The target is a DUF2442 domain-containing protein from a Myxococcales bacterium, a member of a family named for its unknown function. The sequence used may be one domain of it.

Target sequence: MTDEPLAPEQRDHQGRLMLHLSPSTDRYFLRRTGEKLELELGAEAKDRFTSPSDVFWDYVVRDQGLSLYWERESGLWLVAGDASDENEAQLRSLAPRLRQHLNPERTA

The binder is a nanobody, and both chains are numbered sequentially as shown, not by an antibody scheme.

Starting design: EVQLVESGGGLVQTGDSLRLSCAASGSTSGFYVEAWFRQAPGKQRELVARVSLTGRTSYADFAKVRFTISRDTAKQTVYLQMSSLRPEDTAVYYCAVYQSFKEYWGQGTQVTVSS

Co-folded model of the target and the binder:
Amino acid sequence: MTDEPLAPEQRDHQGRLMLHLSPSTDRYFLRRTGEKLELELGAEAKDRFTSPSDVFWDYVVRDQGLSLYWERESGLWLVAGDASDENEAQLRSLAPRLRQHLNPERTA
Amino acid sequence: EVQLVESGGGLVQTGDSLRLSCAASGSTSGFYVEAWFRQAPGKQRELVARVSLTGRTSYADFAKVRFTISRDTAKQTVYLQMSSLRPEDTAVYYCAVYQSFKEYWGQGTQVTVSS
């Protein structure tokens, strides 16, 4: 069958916006997204955390932080670096482009 | 700057239940991932259960049926409800949180299950 639908947006317990990029748990999608951020979208890579169940890759784009977050249950998410309106606006601008990159056949 | 305090351990009999609590204090910022680990004498520390950033839970195979992790964000407390305890569950149980790319650990609470 076709790919699972994306999960609705949510906020973590710090109030940071989280936008689902892919329901796939294959870490290949994390790598592809990181490459697009770094090579095409001007992201500066910062710290990374890796474990069997959770992966965080931090970036700064246009002086605003964001993270790629992978979890084994639901796949890949884009997470705002803070709860400011500016950071959320950046996240909402980037997520559709990253989703398109990961699954160009996916429609709304 | 984050301090974790486990409580709720003790000596119990096979088949009993226990609820462990992990209270966080210090910095008021929230946590990314919260987990329980355990370590039996002479063995490596192992994951028991975790709550992800999205609020989803996962469990080690031995815990999937008998244990439940939960989070009370308002109290900054994570619980581990353990039921149908067995002697092989005897261990020091540690809570851990991941915040701002640092791991923080409690001092541990001893759980001893007699046959």
């Amino acid at each position: 069958m076709t790919d699972e639908p994306l999960a609705p947006e949510q906020r973590d317990h710090q109030g940071r916006l989280m936008l689902h990029l892919s329901p796939s748990t294959d870490r290949y999608f994390l790598r592809r997204t990181g490459e697009k951020l770094e090579l095409e979208l001007g992201a500066e890579a910062k710290d990374r955390f890796t474990s069997p169940s959770d992966v965080f890759w931090d970036y700064v784009v246009r002086d605003q932080g964001l993270s790629l977050y992978w979890e084994r249950e639901s796949g890949l998410w884009l997470v705002a670096g803070d709860a400011s309106d500016e950071n959320e606006a950046q996240l909402r601008s980037l997520a559709p482009r990253l989703r398109q990159h990961l699954n160009p056949e996916r429609t709304a | 700057e984050v301090q974790l305090v486990e409580s709720g351990g003790g000596l119990v009999q096979t088949g009993d239940s226990l609820r462990l609590s992990c209270a966080a204090s210090g910095s008021t910022s929230g946590f990314y991932v919260e987990a329980w680990f355990r370590q039996a004498p002479g063995k490596q520390r192992e994951l028991v259960a975790r709550v992800s950033l999205t609020g989803r839970t996962s469990y080690a195979d031995f815990a999937k049926v008998r244990f439940t992790i939960s989070r009370d964000t308002a109290k900054q407390t994570v619980y581990l409800q353990m039921s149908s305890l067995r002697p092989e569950d005897t261990a020091v149980y540690y809570c851990a949180v991941y915040q701002s790319f640092k791991e923080y650990w409690g001092q541990g609470t001893q759980v001893t299950v007699s046959s």

All three CDRs of the starting design met a mostly stranded face of the target. In CDR1, the backbones of Gly30 and Phe31 hydrogen-bonded to the target's Gln14 and His13, Tyr32 lay against Arg16 and Phe56, and Val33 against Asp54 and Phe56. In CDR2, Arg50 formed salt bridges with the target's Asp54 and Glu73, Leu53 sat among Met18, Phe56 and Tyr69, and Thr54 and Arg56 both engaged Glu71. In CDR3, Tyr98 and Phe101 covered the target's Phe49 and Phe56. The structures here are models, and every effect on binding is likewise a computed interface score, not a laboratory result.

The first round combined Q99S + F101L in CDR3. Gln99 had no steady contact with the target, while Phe101 lay across Asp47, Phe49, Phe56 and Asp58. The Q99S + F101L variant was predicted to bind the target better, and it became the best design so far. Leu101 kept only the contact with Asp47, but the neighboring Ser100 gained a hydrogen bond to the target's Asp58 and the binder's Arg71 now rested on His13. Those gains may have outweighed the lost aromatic surface, though the two substitutions were not separated.

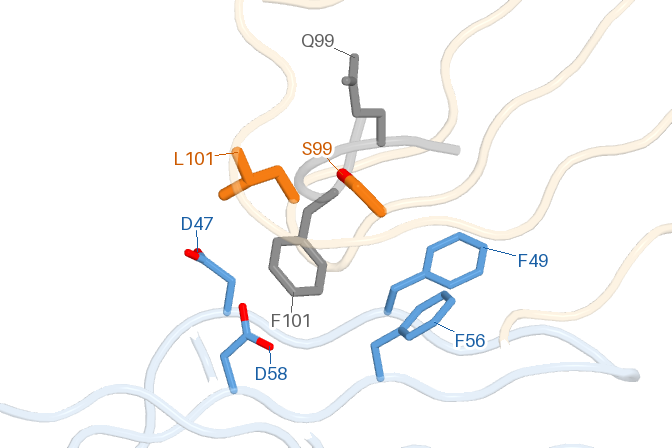
Close-up of Q99S + F101L, with the old side chains in gray, the new ones in orange and the target's Asp47, Phe49, Phe56 and Asp58 in blue. Here and below, any dashes link polar atoms that lie close in one sampled model; some don't hold up in repeat predictions, and the text doesn't count them.

The next substitution was S99V, at the CDR3 position just changed, where Ser99 only grazed the target's Phe49 and Phe56. With S99V, predicted binding weakened, and the best design so far stayed as it was. Val99 had no steady contact with the target. A likely reason is that a greasy side chain gains little where it has nothing to bury against.

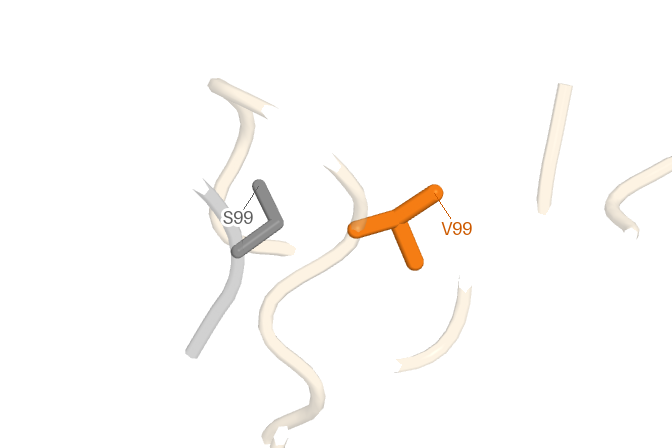
Close-up of S99V, where no target residue is close enough to be drawn.

Attention moved to CDR2 with L53T. Leu53 filled a patch formed by the target's Asp12, Met18, Tyr69 and Val79, and its backbone hydrogen-bonded to Tyr69. By the model's reckoning, the L53T variant was a weaker binder than the best design so far, so Leu53 was kept. Thr53 held on to Met18 and Tyr69, and even added a side-chain hydrogen bond to Tyr69, but lost Asp12 and Val79. The smaller, more polar side chain probably filled the greasy patch less well.

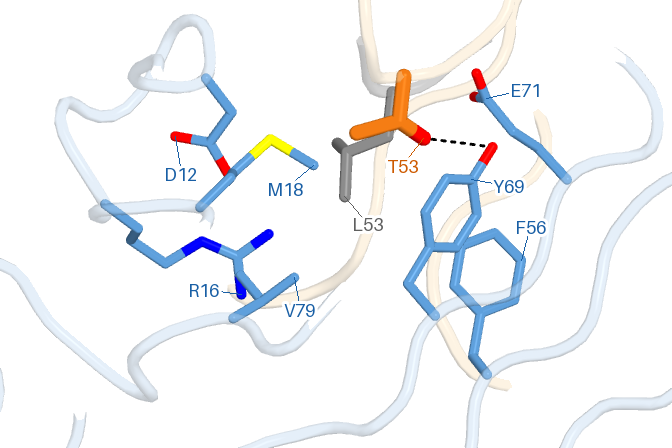
Close-up of L53T, with the target's Asp12, Arg16, Met18, Phe56, Tyr69, Glu71 and Val79 drawn.

In CDR1, the substitution was F31P. In the best design so far, Phe31 made only slight contact with the target's Gln14 and Arg16. On the matter of F31P, predicted binding improved, and Pro31 was carried forward. It settled against the target's Phe56 and Val79, while the neighboring Tyr32 gained contacts with His13 and Gln14, including a backbone hydrogen bond to His13. A compact, apolar side chain seems to suit this spot better than a large aromatic ring, even though Arg50 lost a hydrogen bond to Ser53.

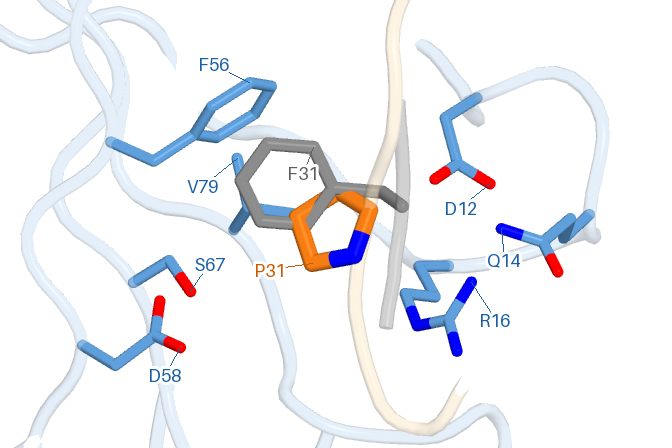
Close-up of F31P, with the target's Asp12, Gln14, Arg16, Phe56, Asp58, Ser67 and Val79 drawn.

Round five changed two CDR2 neighbors at once, L53H + T54D. Leu53 still occupied its greasy patch. Thr54 touched the target's Gln10, Glu71 and Trp77, with a backbone hydrogen bond to Gln10 and a side-chain one to Glu71. The L53H + T54D variant was predicted to bind the target far worse and was dropped. The model could not place the altered binder with confidence, so there are no new contacts to interpret. One plausible contributor is charge: an aspartate at position 54 would put a negative group near the target's Glu71.

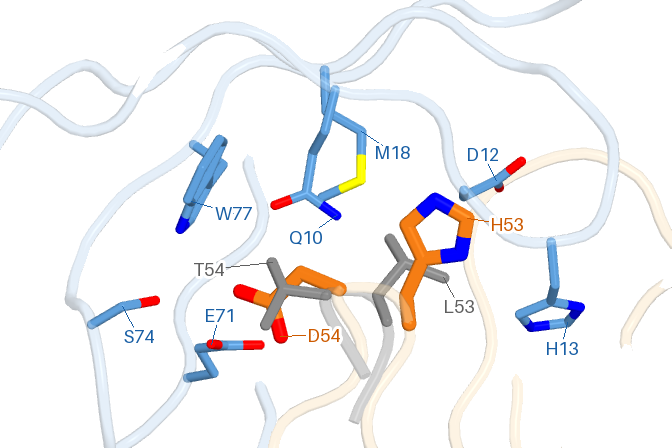
Close-up of L53H + T54D, the variant laid onto the earlier design's pose, with the target's Gln10, Asp12, His13, Met18, Glu71, Ser74 and Trp77 drawn.

G30A + S99R paired a CDR1 substitution with one in CDR3. Gly30 lightly touched the target's Gln14 and Arg16, and Ser99 did little more than graze Phe49. With G30A + S99R, predicted binding held steady, which was not enough to replace the best design so far. Arg99 reached the target's Phe56 and formed a salt bridge with Asp58, and the backbone of Ala30 hydrogen-bonded to Arg16. Elsewhere, Leu53 lost Val79, Thr54 lost its backbone hydrogen bond to Gln10, and Ser100 lost Asp47, so gains and losses may have cancelled.

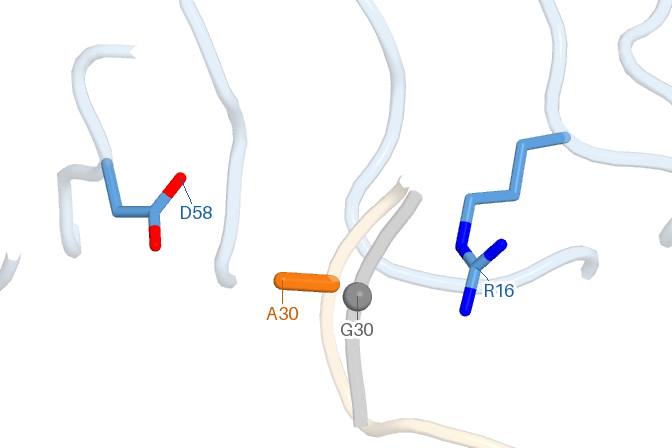
Close-up of G30A, with the target's Arg16 and Asp58 drawn.

The next round shifted a positive charge within CDR2 through R50H + S58R. Arg50 made salt bridges with the target's Asp54 and Glu73 and hydrogen-bonded to the backbone of Ser53; Ser58 merely brushed Glu73. By the model's reckoning, the R50H + S58R variant was about as good a binder as the best design so far, which therefore stood. His50 made only slight contact, but Arg58 took up the salt bridges to Asp54 and Glu73. That probably offset the loss of Arg50, although Arg58 also sat near the target's like-charged Arg72.

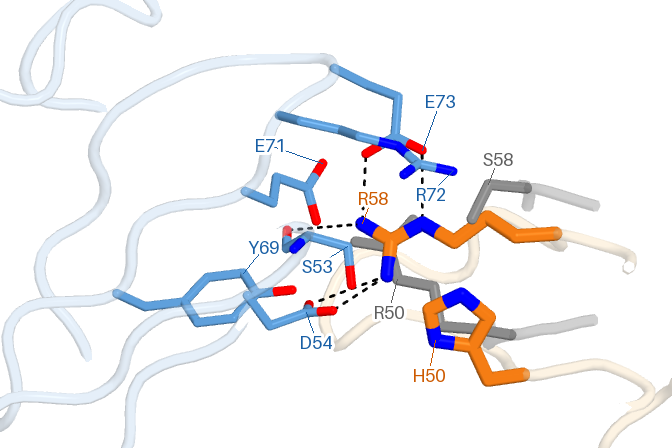
Close-up of R50H + S58R, with the target's Ser53, Asp54, Tyr69, Glu71, Arg72 and Glu73 drawn.

Y32P + Y98F altered a tyrosine in CDR1 and another in CDR3. Tyr32 lay against the target's His13 and Gln14, with a backbone hydrogen bond to His13, while Tyr98 rested on Phe49. On the matter of Y32P + Y98F, predicted binding suffered badly, and both tyrosines stayed. Phe98 kept the contact with Phe49, but Pro32 retained only His13 and lost the backbone hydrogen bond. The smaller side chain at position 32 is the likelier weakness, though the pair was never split.

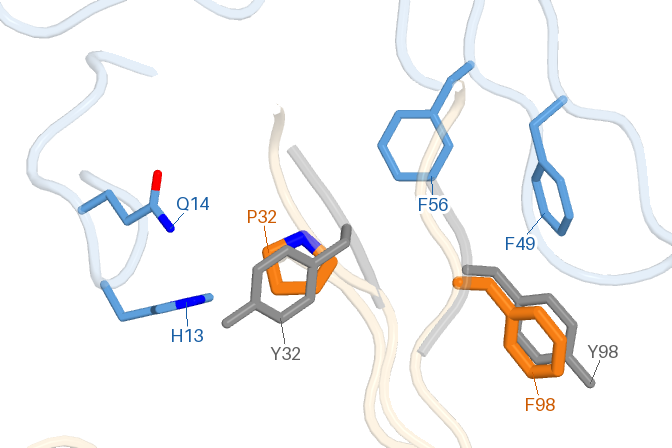
Close-up of Y32P + Y98F, with the target's His13, Gln14, Phe49 and Phe56 drawn.

Round nine returned to the tip of CDR1 with G30E + P31Y. Gly30 still skimmed the target's Gln14 and Arg16, and Pro31 packed against Phe56 and Val79. The G30E + P31Y variant was predicted to bind the target far worse, so neither substitution was retained. Tyr31 only skirted His13 and Gln14, Glu30 only Gln14, and the neighboring Tyr32 lost its contacts with both of those target residues. The bulkier polar ring probably could not replace proline's apolar contact, but the share due to Glu30 is unknown.

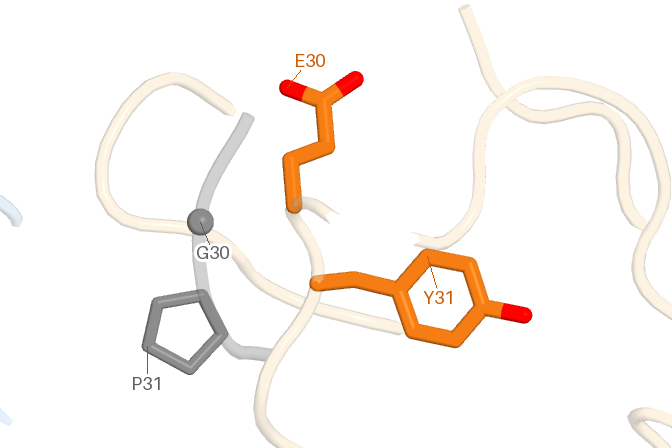
Close-up of G30E + P31Y, the old binder laid onto the new pose, where no target residue is close enough to be drawn.

P31W + Y32S tried a larger ring at position 31 and a small polar residue beside it. Pro31 held the target's Phe56 and Val79, and Tyr32 held His13 and Gln14. With P31W + Y32S, predicted binding weakened greatly, and the best design so far was unchanged. Trp31 just touched Arg16, and Ser32 had no steady contact. Serine is probably too small to cover what tyrosine covered, and the tryptophan did not make up the difference.

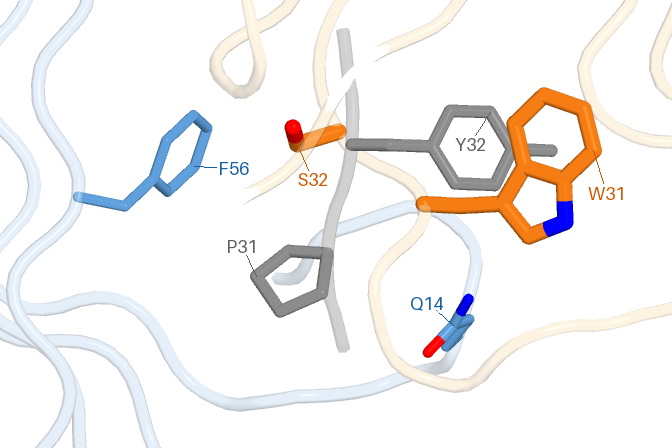
Close-up of P31W + Y32S, the old binder laid onto the new pose, with the target's Gln14 and Phe56 drawn.

The following round joined G30S in CDR1 to L53P in CDR2. Gly30 had only its slight contacts with the target's Gln14 and Arg16, whereas Leu53 packed among Asp12, Met18, Tyr69 and Val79 and hydrogen-bonded to Tyr69 through its backbone. By the model's reckoning, the G30S + L53P variant was a weaker binder than the best design so far. Pro53 kept Met18 and Tyr69 but lost the other contacts and the backbone hydrogen bond, which proline has no backbone N–H to offer. Ser30 still made only light contact, so the loss more likely lay at position 53.

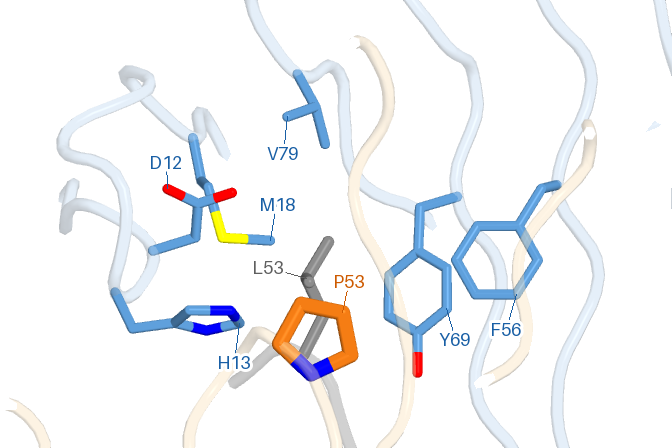
Close-up of L53P, with the target's Asp12, His13, Met18, Phe56, Tyr69 and Val79 drawn.

T28I + V33I placed isoleucine at two CDR1 positions. Thr28 barely met the target's Gln14 and Arg16, while Val33 packed against Asp54, Phe56 and Tyr69. On the matter of T28I + V33I, predicted binding improved, and both isoleucines were carried forward. The contacts do not explain it: Ile28 still only grazed Gln14, and Ile33 kept Asp54 and Phe56 but not Tyr69. The added greasy bulk may have helped, but which isoleucine mattered is unknown.

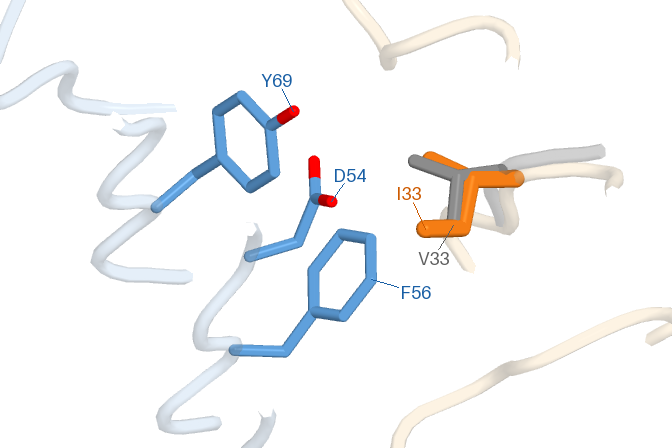
Close-up of V33I, with the target's Asp54, Phe56 and Tyr69 drawn.

R50T then tested position 50 alone. Arg50 bridged the target's Asp54 and Glu73 and hydrogen-bonded to the backbone of Ser53. The R50T variant was predicted to bind the target far worse, and Arg50 remained. Thr50 had no steady contact with the target, and Leu53 and Thr54 nearby lost Phe56 and Met18 respectively. An uncharged, shorter side chain cannot form salt bridges with the two acids, which is probably the main cost.

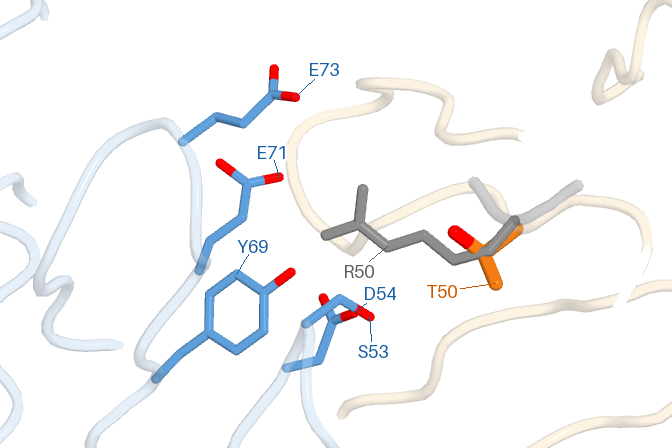
Close-up of R50T, with the target's Ser53, Asp54, Tyr69, Glu71 and Glu73 drawn.

Round fourteen combined L53V in CDR2 with S100H in CDR3. Leu53 now touched the target's Asp12, Met18, Phe56, Tyr69 and Val79; Ser100 lay on Asp47 and Arg48 and hydrogen-bonded to Asp58. With L53V + S100H, predicted binding weakened sharply, and the pair was dropped. Val53 kept Phe56, Tyr69 and the backbone hydrogen bond, but not Asp12, Met18 or Val79. His100 kept Asp58 and gained Phe56 while losing Asp47 and Arg48. Valine's smaller size may have left the patch underfilled, though histidine's share cannot be separated.

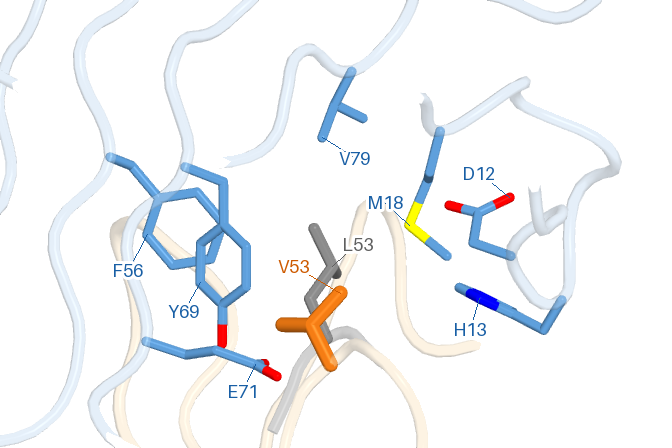
Close-up of L53V, with the target's Asp12, His13, Met18, Phe56, Tyr69, Glu71 and Val79 drawn.

P31M + Y32L put two flexible, greasy side chains in CDR1. In the best design so far, Pro31 rested on the target's Arg16 and Phe56, and Tyr32 on His13 and Gln14, with its backbone hydrogen bond to His13. By the model's reckoning, the P31M + Y32L variant was a weaker binder than the best design so far. Met31 reached Phe56, Ser67 and Val79, but Leu32 kept only His13 and lost the backbone hydrogen bond. Losing tyrosine's aromatic, partly polar surface may have cost more than methionine gained.

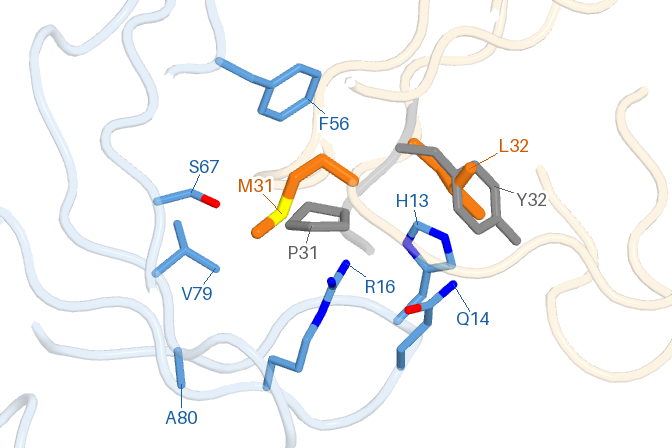
Close-up of P31M + Y32L, with the target's His13, Gln14, Arg16, Phe56, Ser67, Val79 and Ala80 drawn.

Round sixteen joined P31V in CDR1 to R50Y in CDR2. Pro31 touched the target's Arg16 and Phe56, and Arg50 made its salt bridges to Asp54 and Glu73. On the matter of P31V + R50Y, predicted binding suffered heavily, and the best design so far stood. Val31 kept Phe56. Tyr50 stayed on Ser53, with a hydrogen bond, but lost both salt bridges, and Arg56 lost its own to Glu71. The missing positive charge at position 50 is the likeliest cause, though valine's part was not isolated.

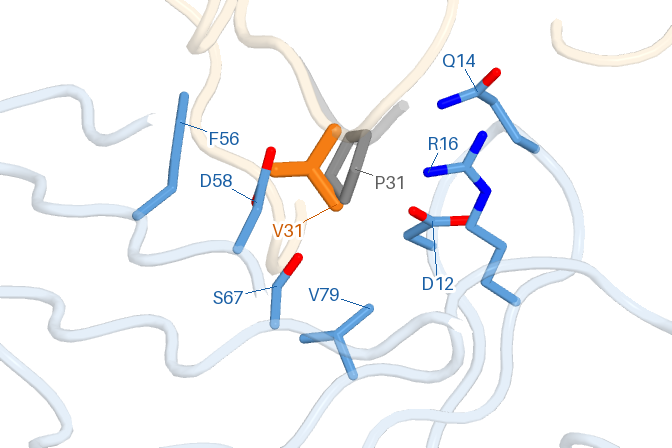
Close-up of P31V, with the target's Asp12, Gln14, Arg16, Phe56, Asp58, Ser67 and Val79 drawn.

The best design overall was therefore the one that emerged from T28I + V33I, which also carried Q99S, F101L and F31P. It was predicted to bind far better than the starting design, and its interface was modelled with confidence.

Final design: EVQLVESGGGLVQTGDSLRLSCAASGSISGPYIEAWFRQAPGKQRELVARVSLTGRTSYADFAKVRFTISRDTAKQTVYLQMSSLRPEDTAVYYCAVYSSLKEYWGQGTQVTVSS

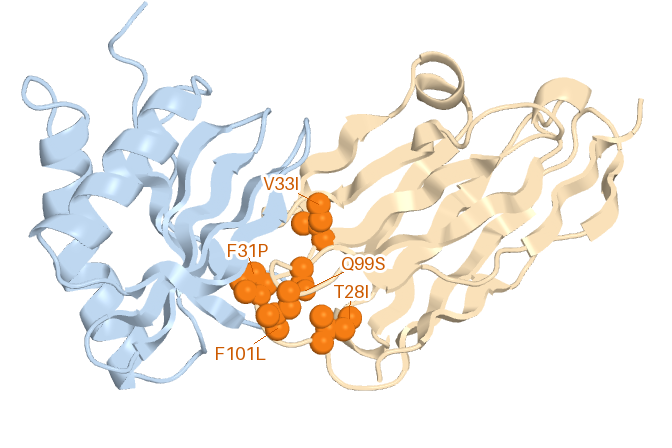
The whole final complex, with the target in pale blue, the binder in pale orange and the side chains that differ from the start as orange spheres.

For this target, the predictions favor a binder that pairs a greasy center with well-placed charge. Position 53 wants leucine, set among the target's Met18, Phe56, Tyr69 and Val79: threonine alone was predicted to be worse, and histidine, proline and valine all fell short in combinations. Position 50 wants arginine facing Asp54 and Glu73. Losing that charge was costly with threonine, and the one tolerated replacement came with a new arginine at position 58. Thr54 and Arg56 are worth keeping near the target's Glu71, where an added acid looks risky.

In CDR1, the predictions favor proline at position 31 over the original phenylalanine; tyrosine, tryptophan, methionine and valine also did poorly there, though always alongside another change. Tyrosine at position 32 appears valuable for His13 and Gln14, since every variant without it was predicted to be weaker, again only in pairs. Isoleucine at positions 28 and 33 is favored as a pair. In CDR3, Ser100 and Leu101 sit well near Asp47 and Asp58, and position 99 seems to prefer a polar residue to valine. Above all, the predictions advise against shrinking Leu53 or removing the positive charge that answers Asp54 and Glu73.